The target was the Tetracyclin repressor-like C-terminal group 31 domain-containing protein from Actinomycetes.

Target sequence: MLDAVVERFSERERRNWEEIAVRSAPRTADELALAMTLFAHEATTTHRTLTLARYAILVESGTQPALRARLLATGAQVNEWFHVWLRLAGSDDPERHAPILMNHWTGVVLHELAIPDPAFDPSEQLKALVAAIVGERVGT

Starting nanobody, numbered sequentially: QVQLQESGGGLVQAGGSLRLSCVASGRISENMPVVWFRQAPGKERKFVAAIQRPLIYYAESVKGRFTISRDNAKNTVHLQMNSLKPEDTAVYYCHSFSFFFGNPYWGKGTQVTVSS

A model of the two together, with the target as the first chain:
């Protein structure tokens, strides 16, 4: 039962990323930061319950090797789409940049889920982070 | 299925104003983003403005001149464009997407032409 639920969530996440990444790919560092901001807002408001369920499953996978293996395989495919966004937004090293951005994004989302702020708007911090990573290399 | 339709484009002199509308045929949650892009012939699509209540964002090139707003009762997003310049000439598209459900929605675009 838990195994079937994880497979369904993972496939839904993969499909969503593929469709968004292909059609809505950002073309600049600022557009990438905006997309990450909009996703954080969606994850913490419209889809709060789904996001909470996803993180609960991820934590559970730490004690269930078969579940962990399936999550890692699905996560690798989603990570590949984020690499495409990074390259199109101006990154010269998506493999190094992607975990920095995604780890920060995850922390922002988890913190908002735990302690909701009616004024939640991570746009300036994400803009600064993306610019520091991507914009530094585009200009040189 | 949700479909988007832009309207309100046209020909206007520099310094003039236009108001674009993006009407959705189905219900769109006020938390789903609606994004305006524009594309001039032979150029890359560029971000203009986004609304995902209560958050509003503008490209630097339009800040102070353009205002995005949302009328949830009419399922419509507006882009008020003031102090128009020839470089604002483009086809304007509205777009909506969901990180979780996919199915990004694109309109067919509305032409805005700003003459000198």
């Amino acid at each position: 039962m838990l195994d079937a639920v994880v497979e369904r969530f993972s496939e839904r996440e993969r499909r969503n990323w593929e469709e968004i990444a292909v059609r809505s790919a950002p073309r600049t560092a600022d557009e990438l930061a905006l997309a990450m901001t909009l996703f954080a807002h969606e994850a913490t408001t419209t889809h709060r319950t789904l996001t909470l369920a996803r993180y609960a499953i991820l934590v559970e996978s730490g004690t269930q090797p078969a579940l962990r293996a399936r999550l890692l395989a699905t996560g690798a495919q989603v990570n590949e789409w984020f690499h495409v966004w990074l390259r199109l937004a101006g990154s010269d090293d998506p493999e190094r940049h992607a975990p920095i951005l995604m780890n920060h994004w995850t922390g922002v989302v988890l913190h908002e889920l735990a302690i909701p702020d009616p004024a939640f708007d991570p746009s300036e911090q994400l803009k600064a982070l993306v610019a520091a990573i991507v914009g530094e290399r585009v200009g040189t | 299925q949700v479909q988007l339709q832009e309207s309100g484009g046209g020909l206007v002199q520099a310094g003039g104003s236009l108001r674009l509308s993006c009407v959705a045929s189905g219900r769109i949650s006020e938390n789903m983003p609606v994004v305006w892009f524009r594309q001039a012939p032979g150029k890359e699509r560029k971000f203009v403005a986004a609304i995902q209540r209560p958050l509003i964002y503008y490209a630097e090139s339009v800040k102070g001149r353009f205002t995005i707003s949302r009328d949830n009762a009419k399922n419509t997003v507006h882009l008020q464009m003031n102090s128009l310049k020839p470089e604002d000439t483009a086809v304007y598209y509205c777009h909506s997407f969901s990180f979780f459900f996919g199915n990004p929605y694109w309109g067919k675009g509305t032409q805005v032409t700003v003459s000198s």

All structures and outcomes below were computed, not measured, with each design judged at its predicted interface.

## Design 1: S98N/F99Y

In the binder's CDR3, Ser98 hydrogen-bonded to target Glu42, while Phe99 lay against target Trp17, Phe39 and Trp105 and bonded to Glu42 through its backbone. Carrying S98N/F99Y, the binder was predicted to interact more weakly than its parent, the starting nanobody. No reliable pose emerged. A longer side chain at 98 or a hydroxyl among aromatic rings may have fitted poorly.

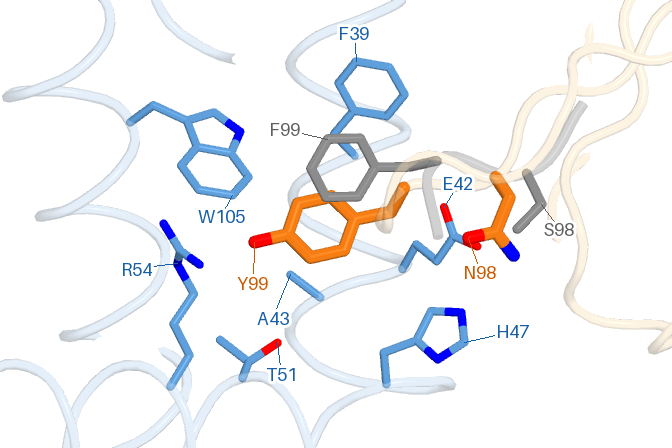
S98N/F99Y near target Phe39, Glu42 and Trp105, with old side chains gray, new ones orange and target residues blue. Dashes in these pictures mark polar contacts in a single prediction; the text counts only contacts that most of the models share.

## Design 2: F100W/N103S

Binder Phe100 rested against target Glu42, Ala43, His47, Leu50 and Arg54, whereas Asn103 had no consistent partner. In the model, F100W/N103S probably lowered affinity. The binder's placement became uncertain, perhaps because tryptophan was too large for the site.

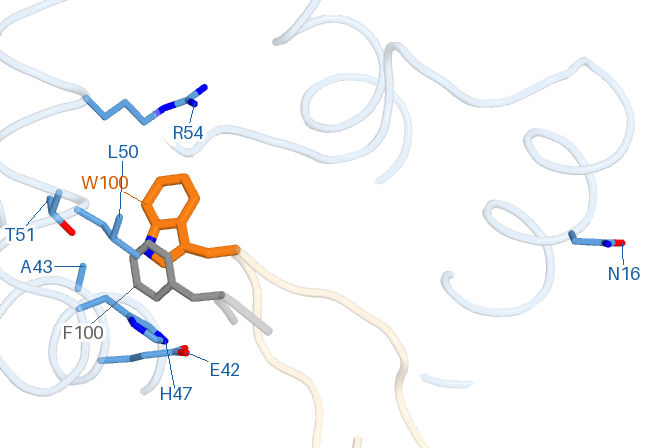
F100W near target Glu42, His47 and Leu50.

## Design 3: A50L/S98H/F99L/P104V

Binder Ala50 in CDR2 grazed target Leu34, Ser98 and Phe99 held target Glu42 and its aromatic neighbors, and Pro104 made no lasting contact. These mutations appeared to compromise predicted binding severely. No dependable pose remained, and crowding at 50 or 98 was as plausible a cause as losing the ring at 99.

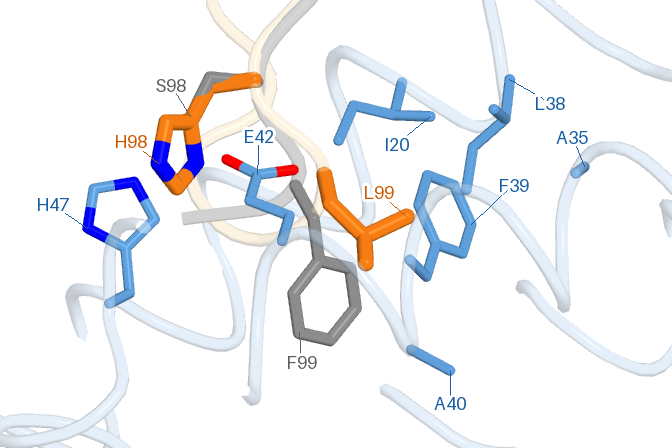
S98H/F99L overlaid on the parent's pose, near target Leu38, Phe39 and Glu42.

## Design 4: N31K/S98Y/F99I/F100S

Binder Asn31 in CDR1 brushed target Thr45 and Thr46, and residues 98–100 gathered around target Glu42. The mutant's modelled interaction was weaker than the parent's. Its pose was unresolved, but replacing both phenylalanines probably sacrificed useful nonpolar contact.

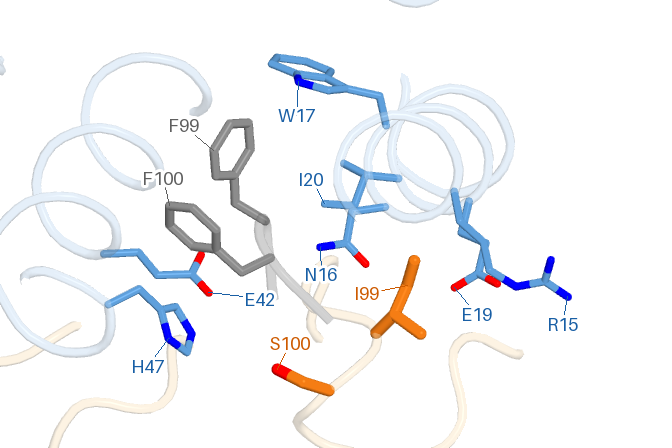
F99I/F100S overlaid on the parent's pose, near target Trp17, Glu42 and His47.

## Design 5: R53I/P54S/F101L/N103E

Binder Arg53 bonded to target His41 through its backbone, and Pro54 skimmed the same residue. Phe101 leaned on target His47, and Asn103 lacked a partner. Together, the mutations probably left predicted affinity unchanged, and the parent was retained.

Ile53, Ser54 and Leu101 made no stable contacts, and Glu103 only grazed target Arg12. Binder Tyr57 gained a hydrogen bond to target His41, while Gln52 and Leu55 lost packing on target His41 and Asp121, respectively. The replaced side chains thus seemed peripheral.

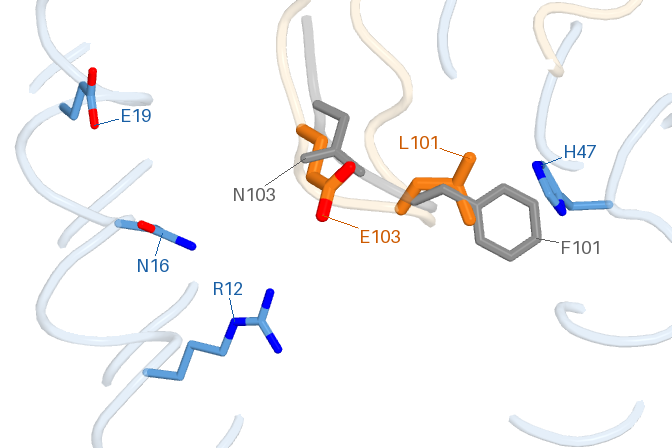
F101L/N103E near target Arg12, Asn16 and His47.

## Design 6: Q52N/R53M/L55E/H95N

Binder Gln52 bonded to the backbone of target Leu38 and lay against Leu38 and His41. Arg53 also bonded to His41, Leu55 contacted His41 and target Asp121, and His95 hydrogen-bonded to target Ser24. The mutations appeared to impair computed binding greatly, leaving no trustworthy pose. Asparagine may have been too short at 52, or Glu55 may have been repelled by Asp121.

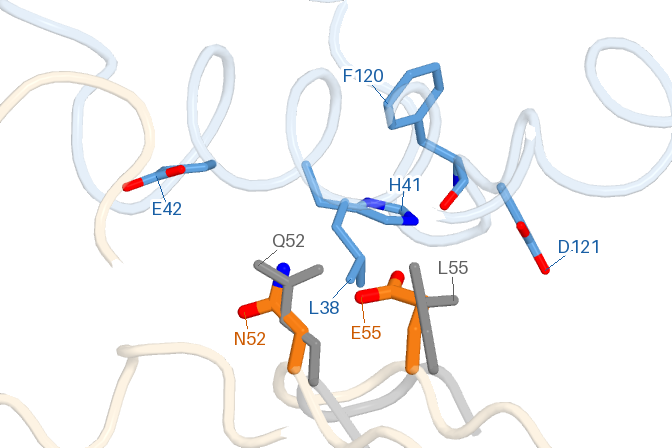
Q52N/L55E near target Leu38, His41 and Asp121.

## Design 7: N31D/R53G/Y57I/N103D

Binder Tyr57 covered target Leu34, Thr37, Leu38 and Ser123 and hydrogen-bonded to target Asp121. Asn31 lightly touched target Thr45 and Thr46, Arg53 bonded to target His41, and Asn103 was unengaged. With these mutations, the predicted interaction was far weaker than the parent's. No clear pose identified a cause, although the shift toward negative charge may have suited this acidic surface poorly.

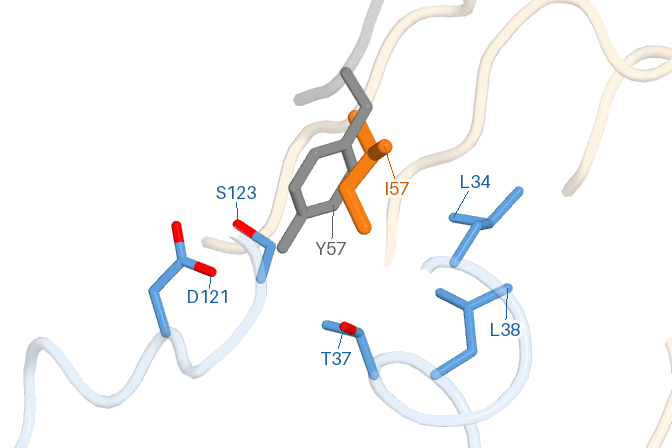
Y57I near target Leu34, Thr37 and Asp121.

## Design 8: P33Y/S98F/F99Y/P104W

Binder Pro33 sat against target Leu38, Ser98 and Phe99 engaged target Glu42, and Pro104 had no regular contact. According to the model, this set probably reduced affinity sharply. The binder could not be placed reliably. Every mutation added bulk, suggesting crowding, and Phe98 could not supply serine's hydrogen bond.

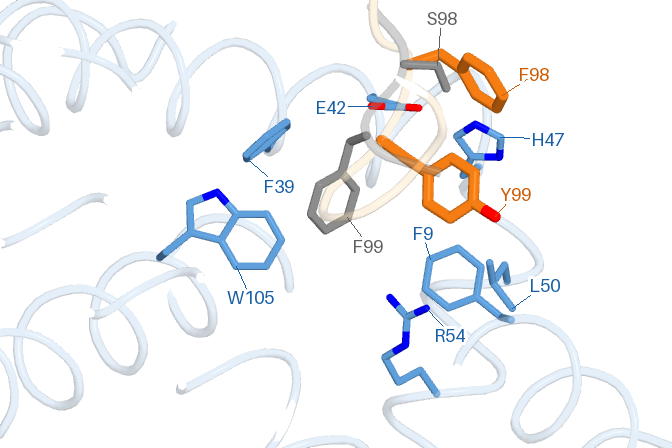
S98F/F99Y near target Phe39, Glu42 and Trp105.

## Design 9: F101Y/G102Q

Binder Phe101 contacted target His47, and the Gly102 backbone bonded to target Asn16. F101Y/G102Q appeared neutral for predicted binding, so the parent stayed. Tyr101 preserved the His47 contact, while Gln102 found no steady partner. The Asn16 bond therefore seemed dispensable in this setting.

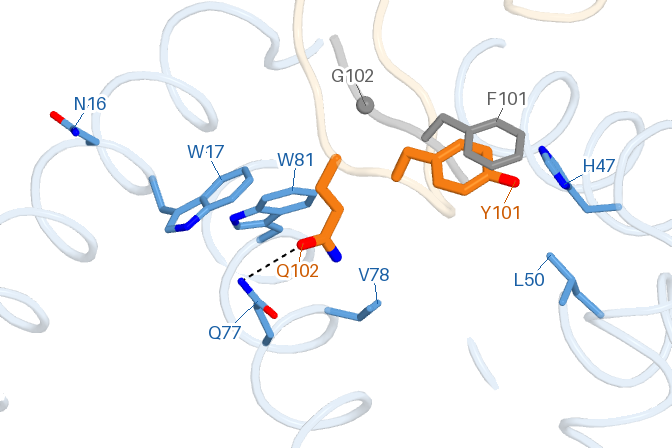
F101Y/G102Q near target Asn16, Trp17 and His47.

## Design 10: A50P/S98Y/F99L/G102S

Binder Ala50 lay at the edge of target Leu34, Ser98 and Phe99 bonded to target Glu42, and Gly102 bonded to target Asn16. The mutant was computed to interact much more weakly than the parent. Its pose was indeterminate. Proline may have distorted the strand at 50, or tyrosine may have crowded position 98.

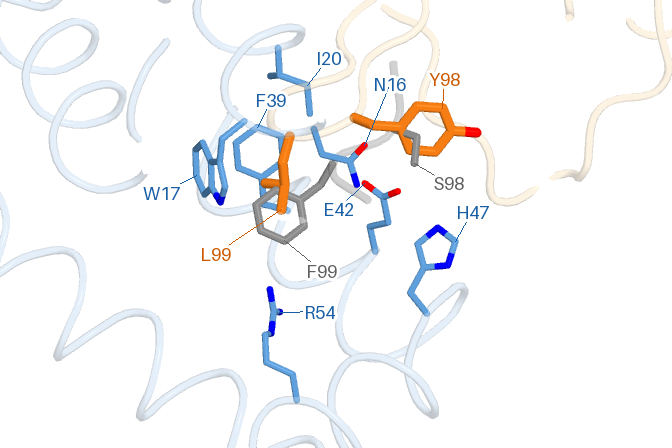
S98Y/F99L overlaid on the parent's pose, near target Trp17, Phe39 and Glu42.

## Design 11: F101L/P104D

Binder Phe101 touched target His47, while Pro104 made no persistent contact. In the model, F101L/P104D probably raised affinity greatly, and this design became the parent.

Leu101 kept the His47 contact. Asp104 settled against target Ile20, formed a salt bridge with target Arg23 and hydrogen-bonded to target Ser24. Its short acidic side chain seemed well matched to this basic, polar spot. Since F101L had also been part of the neutral design 5, Asp104 was the likelier contributor, although it was not tested alone.

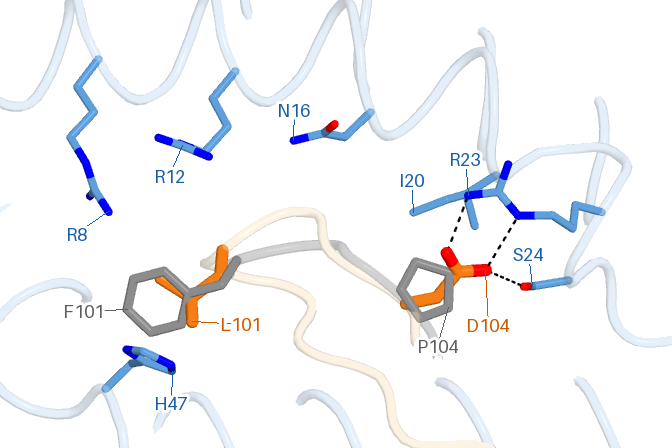
F101L/P104D near target Ile20, Arg23, Ser24 and His47.

## Design 12: Y57P/S98I/F99T/F100G

In the new parent, binder Tyr57 spanned target Leu34, Leu38, Asp121 and Ser123. Ser98 and Phe99 bonded to target Glu42, Phe99 met target Phe39 and Trp81, and Phe100 reached Glu42, Ala43, His47 and Leu50. The mutations appeared to damage predicted binding severely. No credible pose survived, probably because aromatic packing was stripped from CDR2 and CDR3 at once.

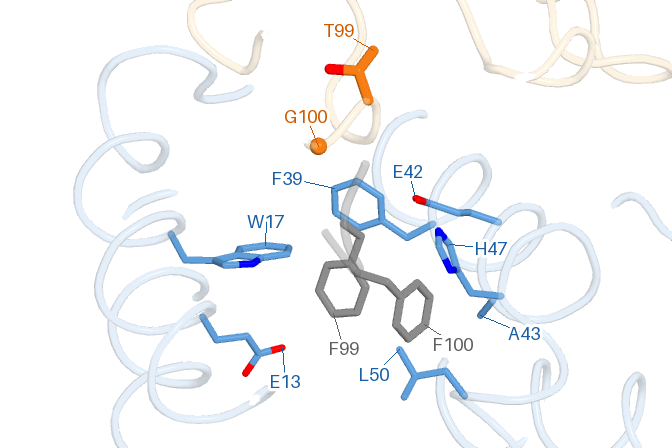
F99T/F100G overlaid on the parent's pose, near target Phe39, Glu42 and Leu50.

## Design 13: F99S/G102S

Binder Phe99 lay against target Phe39 and Trp81, and its backbone bonded to target Glu42, as that of Gly102 did to target Asn16. Carrying F99S/G102S, the binder formed a weaker modelled interaction than the parent.

Ser99 kept the Phe39 contact and backbone bond and added a hydrogen bond to Glu42, while Ser102 bonded to Asn16. However, the Trp81 contact disappeared, as did binder Phe100's packing on Glu42. Polar bonds apparently did not compensate for the missing ring.

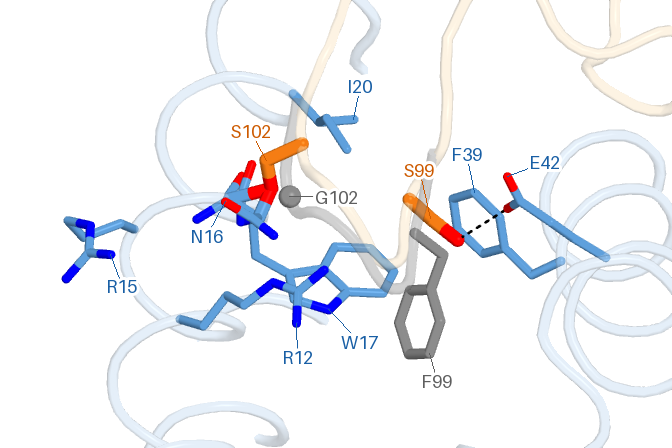
F99S/G102S near target Asn16, Phe39 and Glu42.

## Design 14: E30S/Q52R/Y57I/N103E

Binder Gln52 engaged target Leu38 and His41, and Tyr57 contacted target Leu34, Leu38, Asp121 and Ser123. Glu30 had no stable partner, and Asn103 brushed target Asn16 and Ile20. The combination probably increased predicted affinity, and it became the parent.

Arg52 lay along target His41 and Glu42 and hydrogen-bonded to His41, Thr45 and Thr46. Ile57 rested on target Leu34, Thr37 and Ser123 without bonding to Asp121, while Ser30 and Glu103 remained largely unengaged. Binder Val35 gained contact with Leu34, Phe37 with target Glu31, and Arg45 formed a salt bridge with Glu31. Binder Glu44 lost its salt bridge to target Arg27, and Arg45 and Phe47 lost hydrogen bonds to target Arg23 and Glu31, respectively.

Arginine's reach and hydrogen-bond donors offered a plausible explanation, though no mutation was isolated. The presence of Y57I suggested that it alone had not caused the decline in design 7.

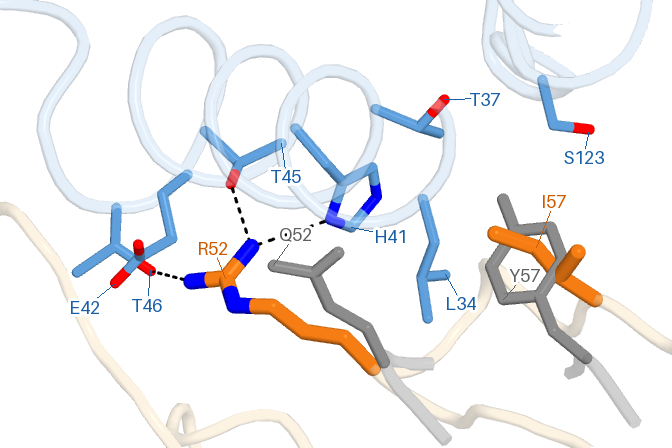
Q52R/Y57I near target Leu34, His41, Thr45 and Thr46.

## Design 15: P33L/D104E

Binder Pro33 contacted target Leu38, and Asp104 engaged target Ile20, Arg23 and Ser24. P33L/D104E appeared to weaken computed binding drastically, and no convincing pose was found. Glutamate kept the charge but may have been too long, or leucine may have disturbed CDR1.

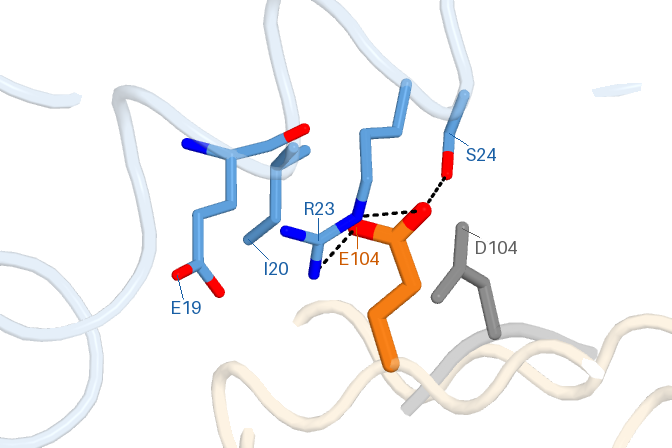
D104E near target Ile20, Arg23 and Ser24.

## Design 16: R52K/P54E/S98G/F100L

Binder Arg52 bonded to target His41, Thr45 and Thr46, and Pro54 grazed His41 and target Pro118. Ser98 bonded to target Glu42, and Phe100 contacted target Phe39, Glu42, Ala43, His47 and Leu50. The mutant's predicted interaction was far weaker than the parent's.

Lys52 formed a salt bridge with Glu42 and still bonded to His41 and Thr45, but no longer to Thr46. Glu54 and Gly98 had no steady partners, and Leu100 retained only His47. Binder Phe97 shifted from target Ser24 and Trp85 toward Leu38, and His95 lost packing on Ser24. CDR3 had apparently loosened, outweighing the new contacts.

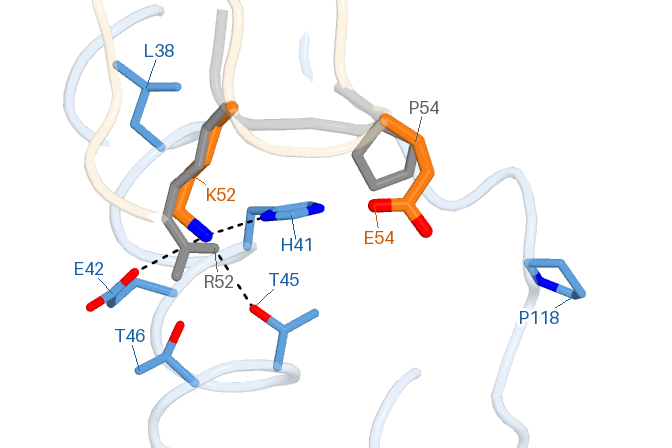
R52K/P54E near target His41, Glu42, Thr45 and Thr46.

## What the predictions favored

Design 14 was the best overall, carrying E30S/Q52R/Y57I/F101L/N103E/P104D. It had a confidently modelled interface and was predicted to bind far better than the starting nanobody.

Final sequence: QVQLQESGGGLVQAGGSLRLSCVASGRISSNMPVVWFRQAPGKERKFVAAIRRPLIIYAESVKGRFTISRDNAKNTVHLQMNSLKPEDTAVYYCHSFSFFLGEDYWGKGTQVTVSS

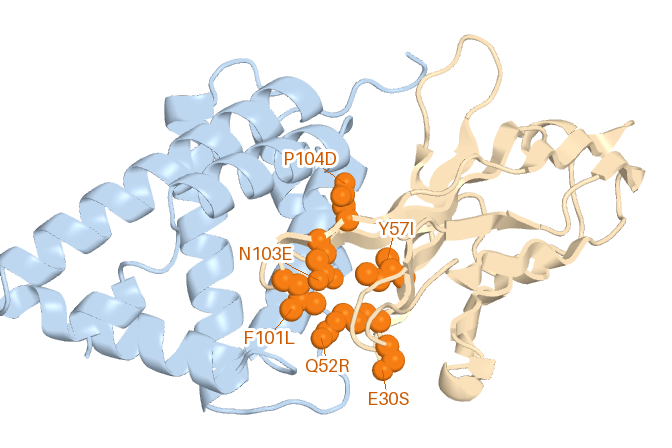
The final complex, with the target pale blue, the binder pale orange and side chains differing from the start as orange spheres.

The predictions favored a CDR3 with phenylalanines at 97, 99 and 100, covering target Ile20, Trp85, Trp17, Phe39, Trp81 and Leu50, and a small hydrogen-bond donor at 98 for target Glu42. They also favored a short acidic residue at 104, facing target Arg23 and Ser24, and a long donor such as arginine at 52, reaching target His41, Thr45 and Thr46. Nonpolar binder residues at 33, 35, 47 and 57 suited target Leu34 and Leu38, while binder Arg45 and Lys63 paired with target Glu31 and Glu124.

Binder positions 53, 54 and 101–103 seemed more tolerant. Every design that altered Pro33, Ala50, Ser98, Phe99 or Phe100 was predicted to bind worse, although always alongside other mutations. The predictions thus argued against adding bulk at 33 or 98, replacing the phenylalanines at 99 and 100 and, more tentatively, lengthening the side chain at 104.